User: The target is a DUF6968 family protein from Massilia.

Target sequence: MTKSPIDNPIAQQHYVLVRPDGSEVAVTAKVGKPYLEEATFWRCPAALDGIDGQYPDICGEGSMQPLGLALRLIRTRLLATIEDGGKLYYPEDRSMAVDAETINVVFAG

Starting binder: MKLSKEEVIDKAWEVLERKGEEKISIFLDGDPYGWAIRDKEELRELVNSFEDKFKEKVLDALVKWIKKNQ

Predicted complex (target, then binder):
């Protein structure tokens, strides 16, 4: 599976996840620059470090589609994590959990 | 009867191989995600890219894709 390194993400967001068992993990959502491989499909690198890790590069037609899908995949995974009882916080503000509405706005894709 | 993870992977690969296709497109929460798949191991790697609880959703999407593309 092609997983292009995301050394210089075009967008990223950091969180801290507190799981139902009380464990904490640093989470980084990040997306790399869409690129065209061998004139077949546009691809977009995406990762959700701390939860899934880096995904195989998402394919699409044109550069916009895989970028939008990368944001939507991260959104879907963050929402599922919250639904499963996880609490997300900004690293600099542990006083209030990030809710689903905020996730939907940030990853509107 | 529900197929196991390996059975779903096997059947999805059989469909891709039979059709001569190099890309699989599956729906997750209404969005059509596409990935390039060159062999069965890459399909297994796609499924394993997700935490166990979400894998079930990915496997269900693959079953729907198999039924649509048989």
């Amino acid at each position: 599976m092609t997983k292009s390194p995301i050394d210089n993400p075009i967008a990223q967001q950091h969180y801290v996840l507190v799981r139902p068992d009380g464990s904490e993990v640093a989470v980084t959502a990040k997306v790399g620059k869409p690129y065209l491989e061998e004139a077949t499909f546009w691809r977009c690198p995406a990762a959700l470090d701390g939860i899934d890790g880096q995904y195989p590069d998402i394919c699409g037609e044109g550069s916009m589609q895989p970028l939008g899908l990368a944001l939507r995949l991260i959104r879907t995974r963050l929402l599922a994590t919250i639904e499963d009882g996880g609490k997300l916080y900004y690293p600099e503000d542990r006083s209030m959990a990030v809710d689903a509405e905020t996730i939907n706005v940030v990853f509107a894709g | 009867m529900k197929l196991s993870k390996e059975e779903v992977i096997d059947k999805a690969w059989e469909v891709l191989e039979r059709k001569g296709e190099e890309k699989i497109s599956i729906f997750l929460d209404g969005d059509p995600y596409g990935w390039a798949i060159r062999d069965k191991e890459e399909l297994r790697e796609l499924v394993n890219s997700f935490e166990d609880k979400f894998k079930e959703k990915v496997l269900d999407a693959l079953v729907k894709w198999i039924k649509k593309n048989q």

Advisor: All structures and outcomes here are predicted rather than measured, and real binding may differ.

User: Do the binder mutations A to Y at position 36, F to N at 50 and K to H at 53 make the association less stable?

Advisor: Yes, it is predicted to be less stable. Y36 gains packing against target F41 and C59, but N50 abandons target Y55, L73 and R77, and H53 loses the salt bridge to target D84. The pose also shifts, and no single mutation can be blamed.

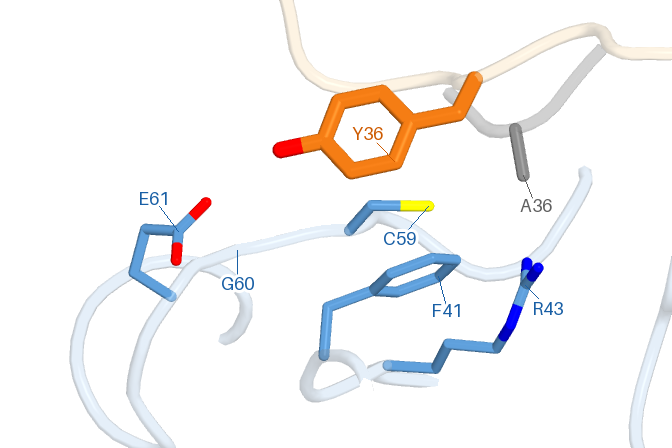
A to Y at position 36, with the old side chain gray, the new one orange, and target residues including F41, R43 and C59 blue. Only one of the repeated predictions is pictured each time, with dashes for its possible hydrogen bonds; the text follows the consensus of the predictions, so the two can differ.

User: Is the interaction likely to be reinforced by K to V at position 53 alone?

Advisor: No, the prediction is that it is undermined. Short, uncharged valine hardly reaches target D84, so losing lysine's salt bridge and packing there probably matters in this pose.

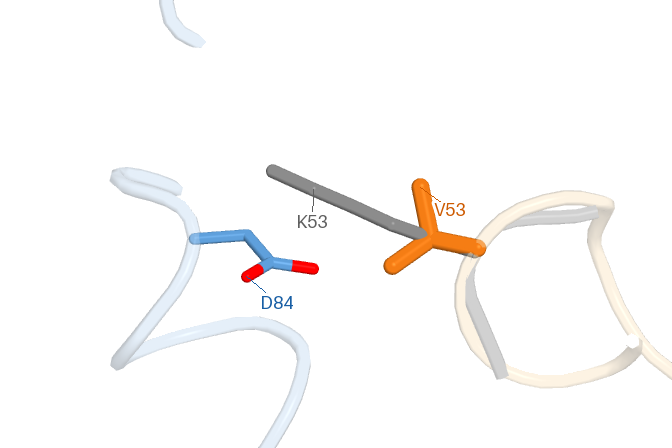
K to V at position 53, beside target D84.

User: Might Y to R at position 33 with E to S at 45 bind more poorly?

Advisor: Yes, poorer binding is expected. R33 hydrogen-bonds to target R72 and T76 but gives up tyrosine's packing against L69 and R72, while S45 trades target M1 for K3. A positive charge may suit this leucine- and arginine-lined patch poorly, though its effect is not isolated.

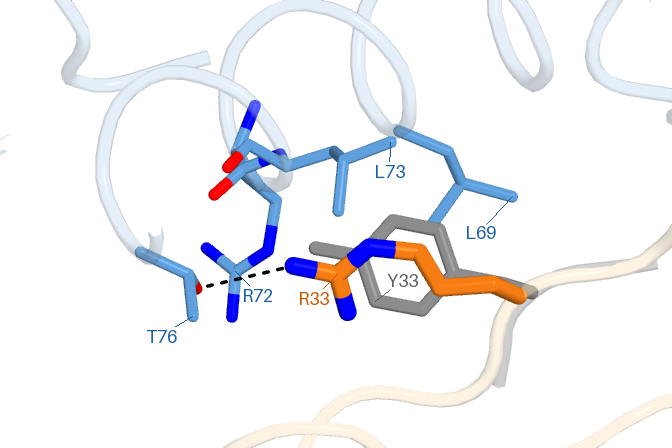
Y to R at position 33, with target L69, R72, L73 and T76.

User: Which binds more tightly, the starting binder or the variant with Y to I at position 33?

Advisor: The variant is predicted to, and becomes the best design so far. I33 rests against target L73 and T76, and the pose shifts, bringing binder P32 and W35 onto target L69. This nonpolar packing may outweigh the lost hydrogen bonds to the target backbone at P56, C59 and L73.

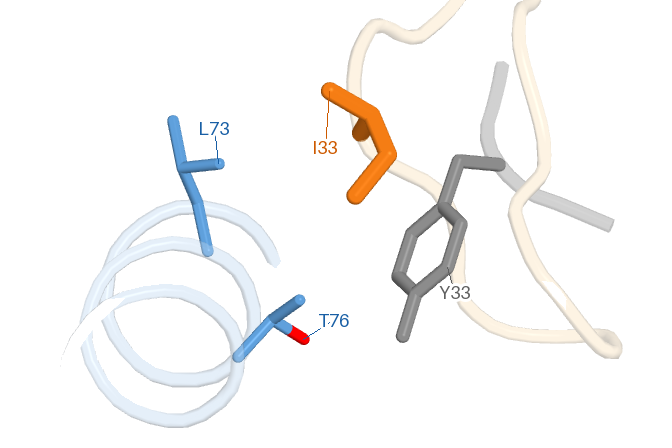
Y to I at position 33, with target L73 and T76 and the old binder overlaid on the new pose.

User: With F to M at position 54, would the binder hold on more firmly?

Advisor: No, far less firmly in the prediction. F54 lies against target T76, R77 and A80, whereas the methionine variant cannot be placed reliably. A flexible chain may be a poor substitute for a broad ring on this helix.

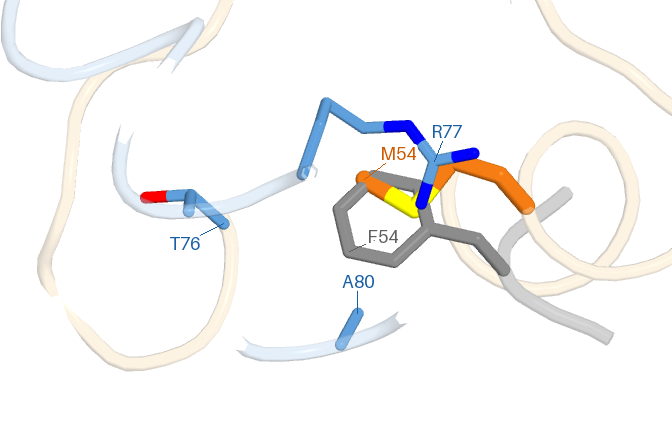
F to M at position 54, with target T76, R77 and A80.

User: What happens to affinity with R to N at position 38?

Advisor: Predicted affinity holds steady, and the mutation is not kept. Salt bridges to target E37 and E38 and packing on F41 disappear, but so does a like-charge approach to target R43. That relief, plus a restored bridge from binder K53 to target D84, may compensate.

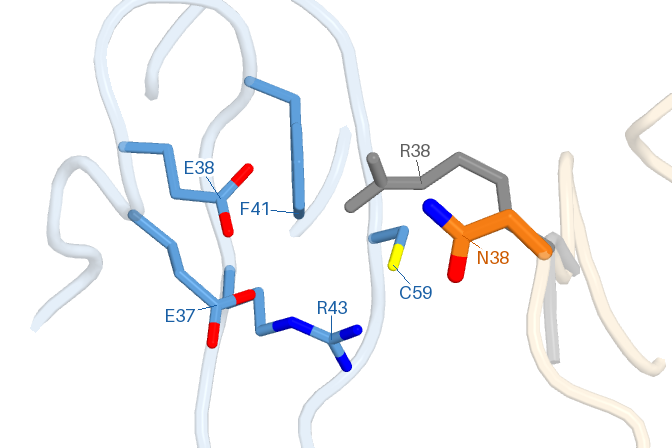
R to N at position 38, with target E37, E38, F41 and R43.

User: Do D to T at position 31, E to Q at 45 and F to D at 50 destabilize the association?

Advisor: Yes, the modelled association is far less stable. T31 and Q45 lose salt bridges to target R72 and K3 respectively, and the pose shifts. D50 leaves target Y55, L73 and R77, plausibly because a small acid cannot replace a ring's packing.

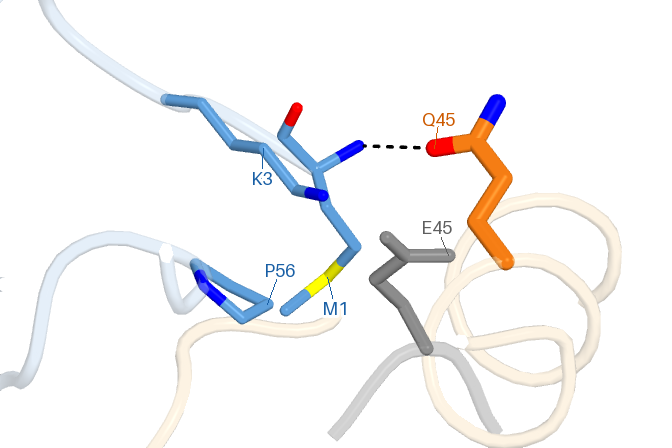
E to Q at position 45, with target M1, K3 and P56.

User: Is E to N at position 45 likely to reinforce the interaction?

Advisor: No, it is expected to weaken it. E45 lies against target M1 and P56 and forms a salt bridge with K3. Shorter, neutral asparagine only grazes M1 and P56, suggesting that reach or charge helps in this pose.

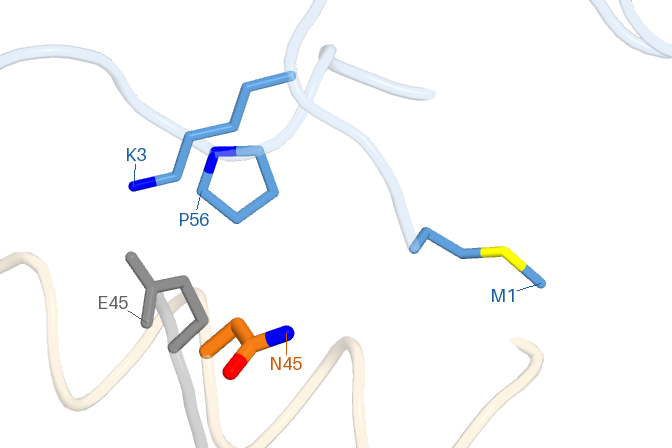
E to N at position 45, with target M1, K3 and P56.

User: Might E to Y at position 21 with D to H at 31 bind more poorly?

Advisor: Yes, much poorer binding is expected. Position 21 makes no lasting contact either way, while H31 loses the salt bridge to target R72, making it the likelier cause. Binder E45 also loses its bridge to target K3.

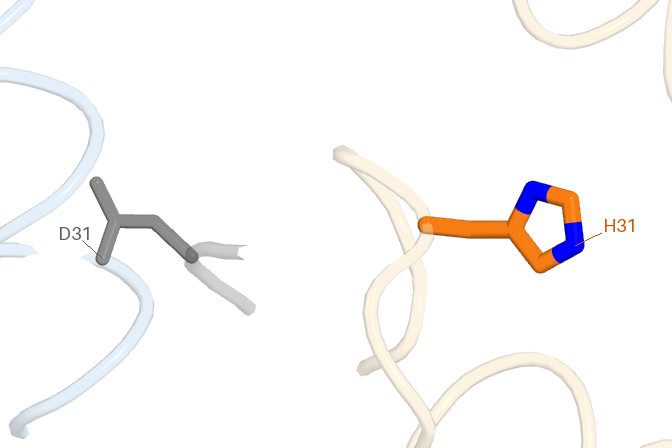
D to H at position 31, with the old binder overlaid on the new pose and no target residue near enough to draw.

User: Which binds more tightly, the best design so far or a variant with G to I at position 34 and F to Y at 54?

Advisor: The variant, by prediction, so both mutations carry forward. Where glycine makes no lasting contact, I34 pairs its backbone with target C59 and packs against C59 and L69. Y54 keeps target R77 and A80 but leaves T76, which binder D29 picks up as the pose shifts. Better anchoring of the binder's strand is a plausible explanation, though the mutations are not separated.

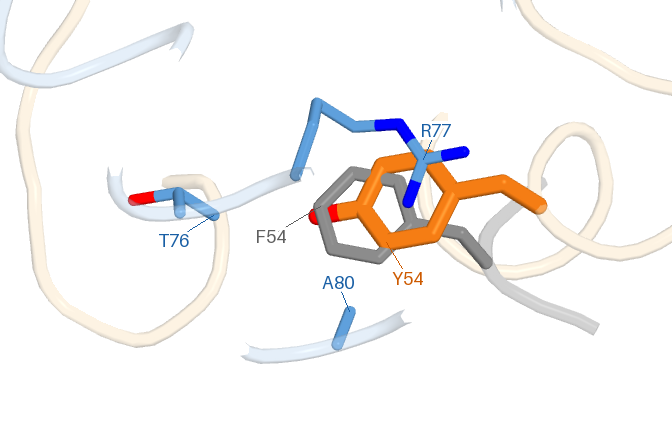
F to Y at position 54, with target T76, R77 and A80.

User: With E to M at position 45, K to H at 53 and Y to S at 54, would the binder grip more firmly?

Advisor: No, its computed grip is far weaker, and no reliable pose emerges. The replaced residues touch target M1, D84, R77 and A80. Removing the ring at 54 echoes the earlier methionine result, but the other mutations may contribute.

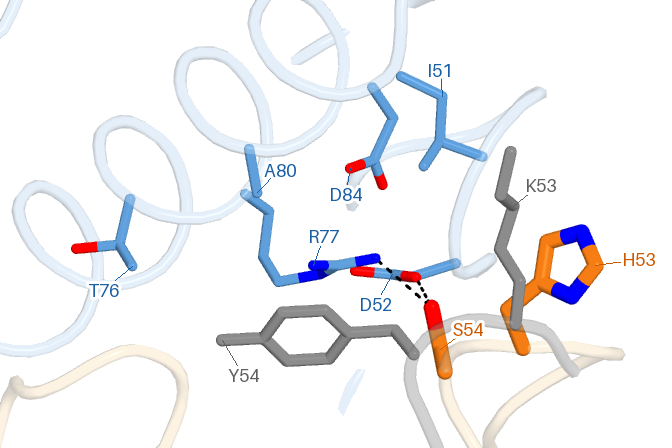
Y to S at position 54 and K to H at 53, with target R77, A80 and D84.

User: How does affinity respond to R to Y at position 38?

Advisor: Predicted affinity falls sharply. Y38 touches target C59 instead of bridging to E37, and binder E22, K23 and D29 lose packing. Since asparagine is tolerated here in an earlier design, the bulky ring may matter more than the missing charge.

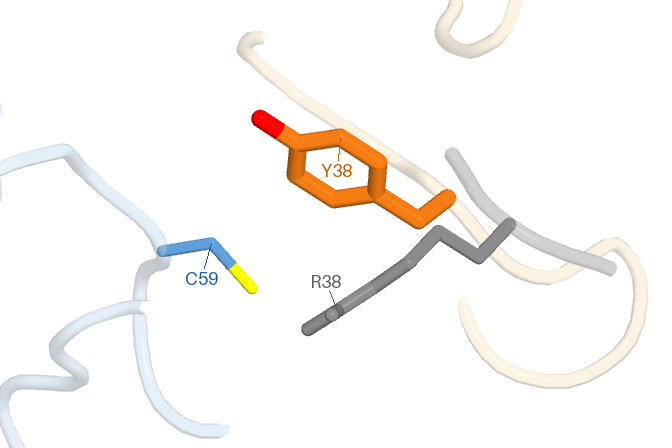
R to Y at position 38, with target C59 and the old binder overlaid on the new pose.

User: Do D to E at position 31, I to F at 33 and K to R at 53 make the association less stable?

Advisor: No, it is predicted to be more stable, and all three are kept. E31 retains the salt bridge to target R75 but leaves R72 and T76. F33 keeps target L69 and L73 and swaps I58 for R72, while R53 moves from target D84 to R19 despite their matching positive charges. The ring may fit the helix well, but the contacts do not clearly explain the gain.

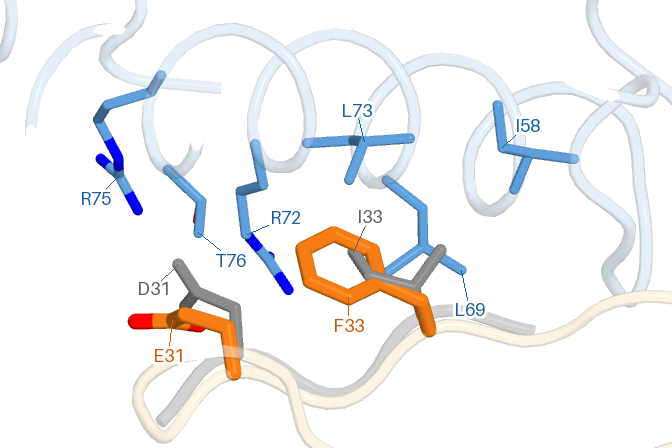
I to F at position 33 and D to E at 31, with target L69, R72, L73 and R75.

User: Are A to E at position 36, F to I at 50 and Y to E at 54 likely to reinforce the interaction?

Advisor: No, they are expected to undermine it severely, leaving no trustworthy pose. Beforehand, A36 touches target F41, F50 covers target D52, Y55, L73 and R77, and Y54 also leans on R77. Stripping both rings probably removes important packing.

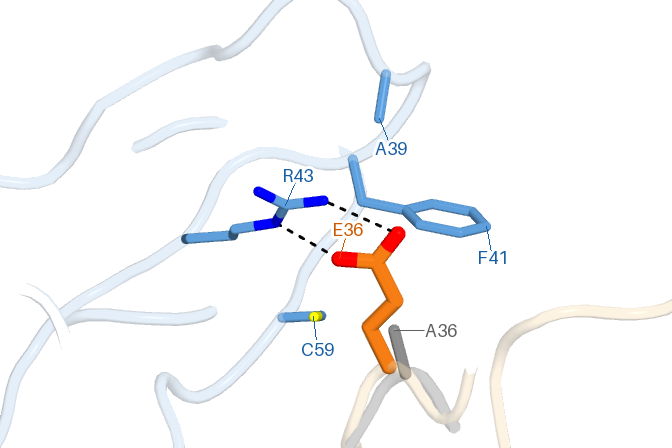
A to E at position 36, with target A39, F41, R43 and C59.

User: Might E to N at position 31, A to M at 36 and S to D at 49 give poorer binding?

Advisor: Yes, poorer binding is expected. N31 loses the salt bridge to target R75, and binder R38 loses its bridge to target E37. M36 spreads onto target R43 and C59, and D49 exchanges target Y55 for P56 and a bridge to K3, but these additions apparently do not compensate.

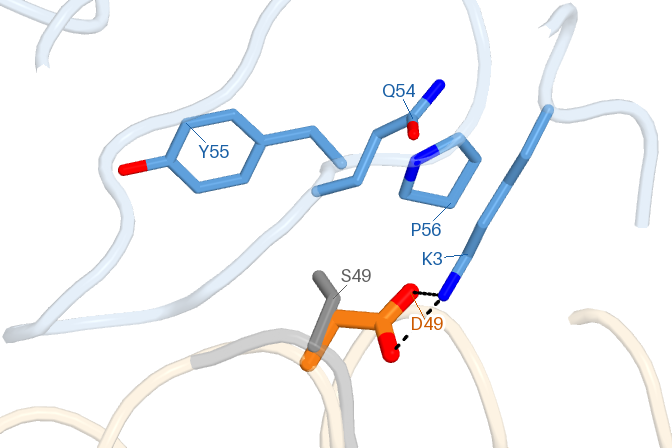
S to D at position 49, with target K3, Y55 and P56.

User: Which binds more tightly, the best design so far or one with D to E at position 29, E to L at 31 and E to Q at 45?

Advisor: Neither; their predicted binding is about equal, so nothing is kept. Position 29 still touches target T76, and 45 remains marginal. L31 replaces the bridge to target R75 with packing against R72, suggesting that an acid is not essential here.

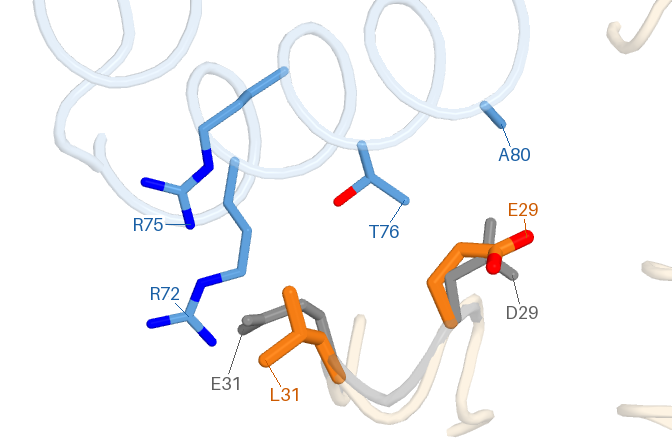
E to L at position 31 and D to E at 29, with target R72, R75 and T76.

User: Would the binder hold on more firmly with E to N at position 51?

Advisor: No, less firmly, as modelled. N51 still contacts target I51 and D52 but loses glutamate's salt bridges to R19 and R77. Those attractions seem to outweigh any repulsion from target D52.

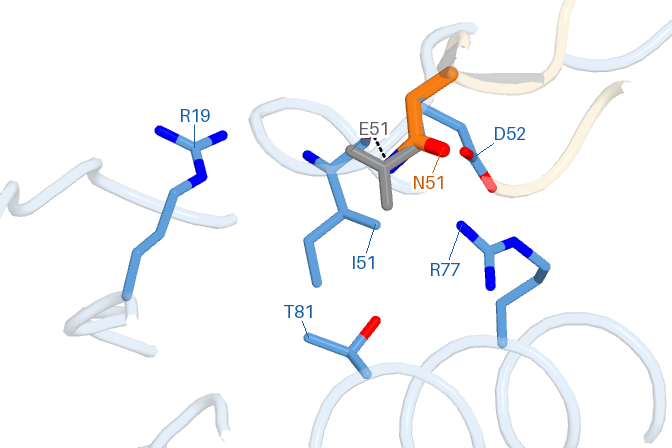
E to N at position 51, with target R19, I51, D52 and R77.

User: What happens to affinity with I to G at position 34 and E to D at 51?

Advisor: Computed affinity falls. G34 keeps the backbone hydrogen bond to target C59 but has no side chain to cover C59 and L69. D51 keeps its charge yet loses the bridges to target R19 and R77, probably because it is too short. Either loss could be responsible.

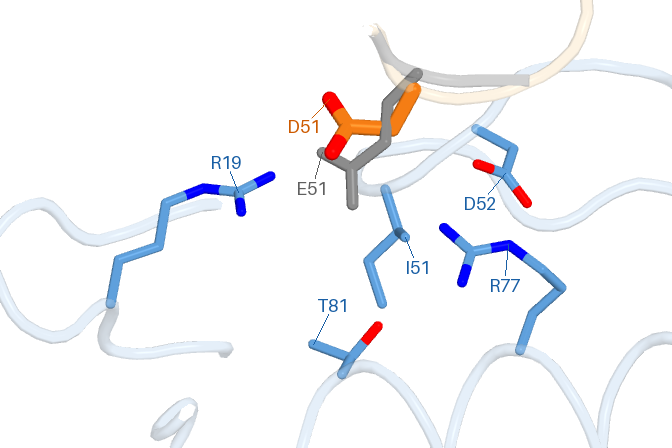
E to D at position 51, with target R19, I51, D52 and R77.

User: Do I to M at position 34, E to G at 42 and L to Y at 46 make the association less stable?

Advisor: Yes, far less stable in the prediction. Binder M34 and F33 both lose target L69, and binder W35 loses its hydrogen bond to target P56. Contacts at 42 and 46 change little, although glycine might loosen that binder helix.

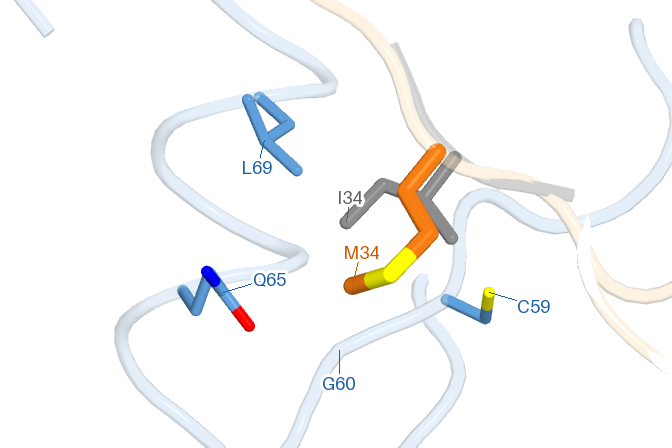
I to M at position 34, with target C59, G60, Q65 and L69.

User: Which design is best overall?

Advisor: The one carrying D to E at position 31, Y to F at 33, G to I at 34, K to R at 53 and F to Y at 54. It is predicted to bind far better than the starting binder, with a confidently modelled interface.

Its sequence: MKLSKEEVIDKAWEVLERKGEEKISIFLDGEPFIWAIRDKEELRELVNSFEDRYKEKVLDALVKWIKKNQ

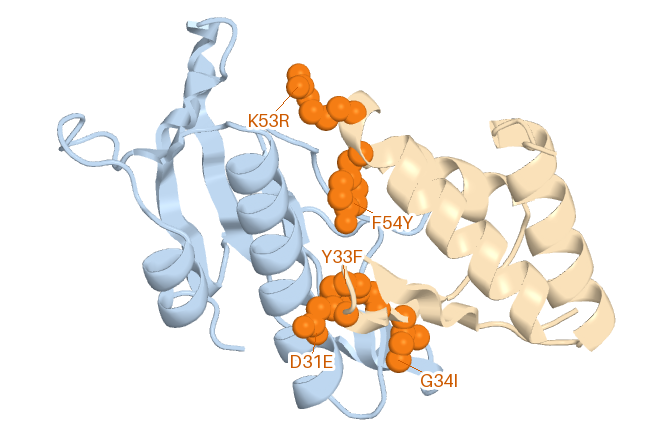
The whole final complex, with the target pale blue, the binder pale orange and side chains that differ from the start as orange spheres.

User: What does this target want from a binder?

Advisor: The predictions favor a binder strand that hydrogen-bonds to the target backbone at P56 and C59, with hydrophobic side chains, here F33, I34 and W35, covering target I58, L69 and L73. They also favor aromatic rings at binder positions 50 and 54 around target R77, and glutamate at 51, long enough to reach target R19 and R77. Support for I34 and F50 comes only from combined mutations.

Other preferences depend on context. Binder position 31 accepts an acid facing target R72 or R75, or apparently leucine, while the contacts at 45 and 53 change as the design does.

The predictions argue against removing the rings at 50 and 54, shortening or neutralizing E51, placing tyrosine at 38 and, less certainly, placing arginine at 33.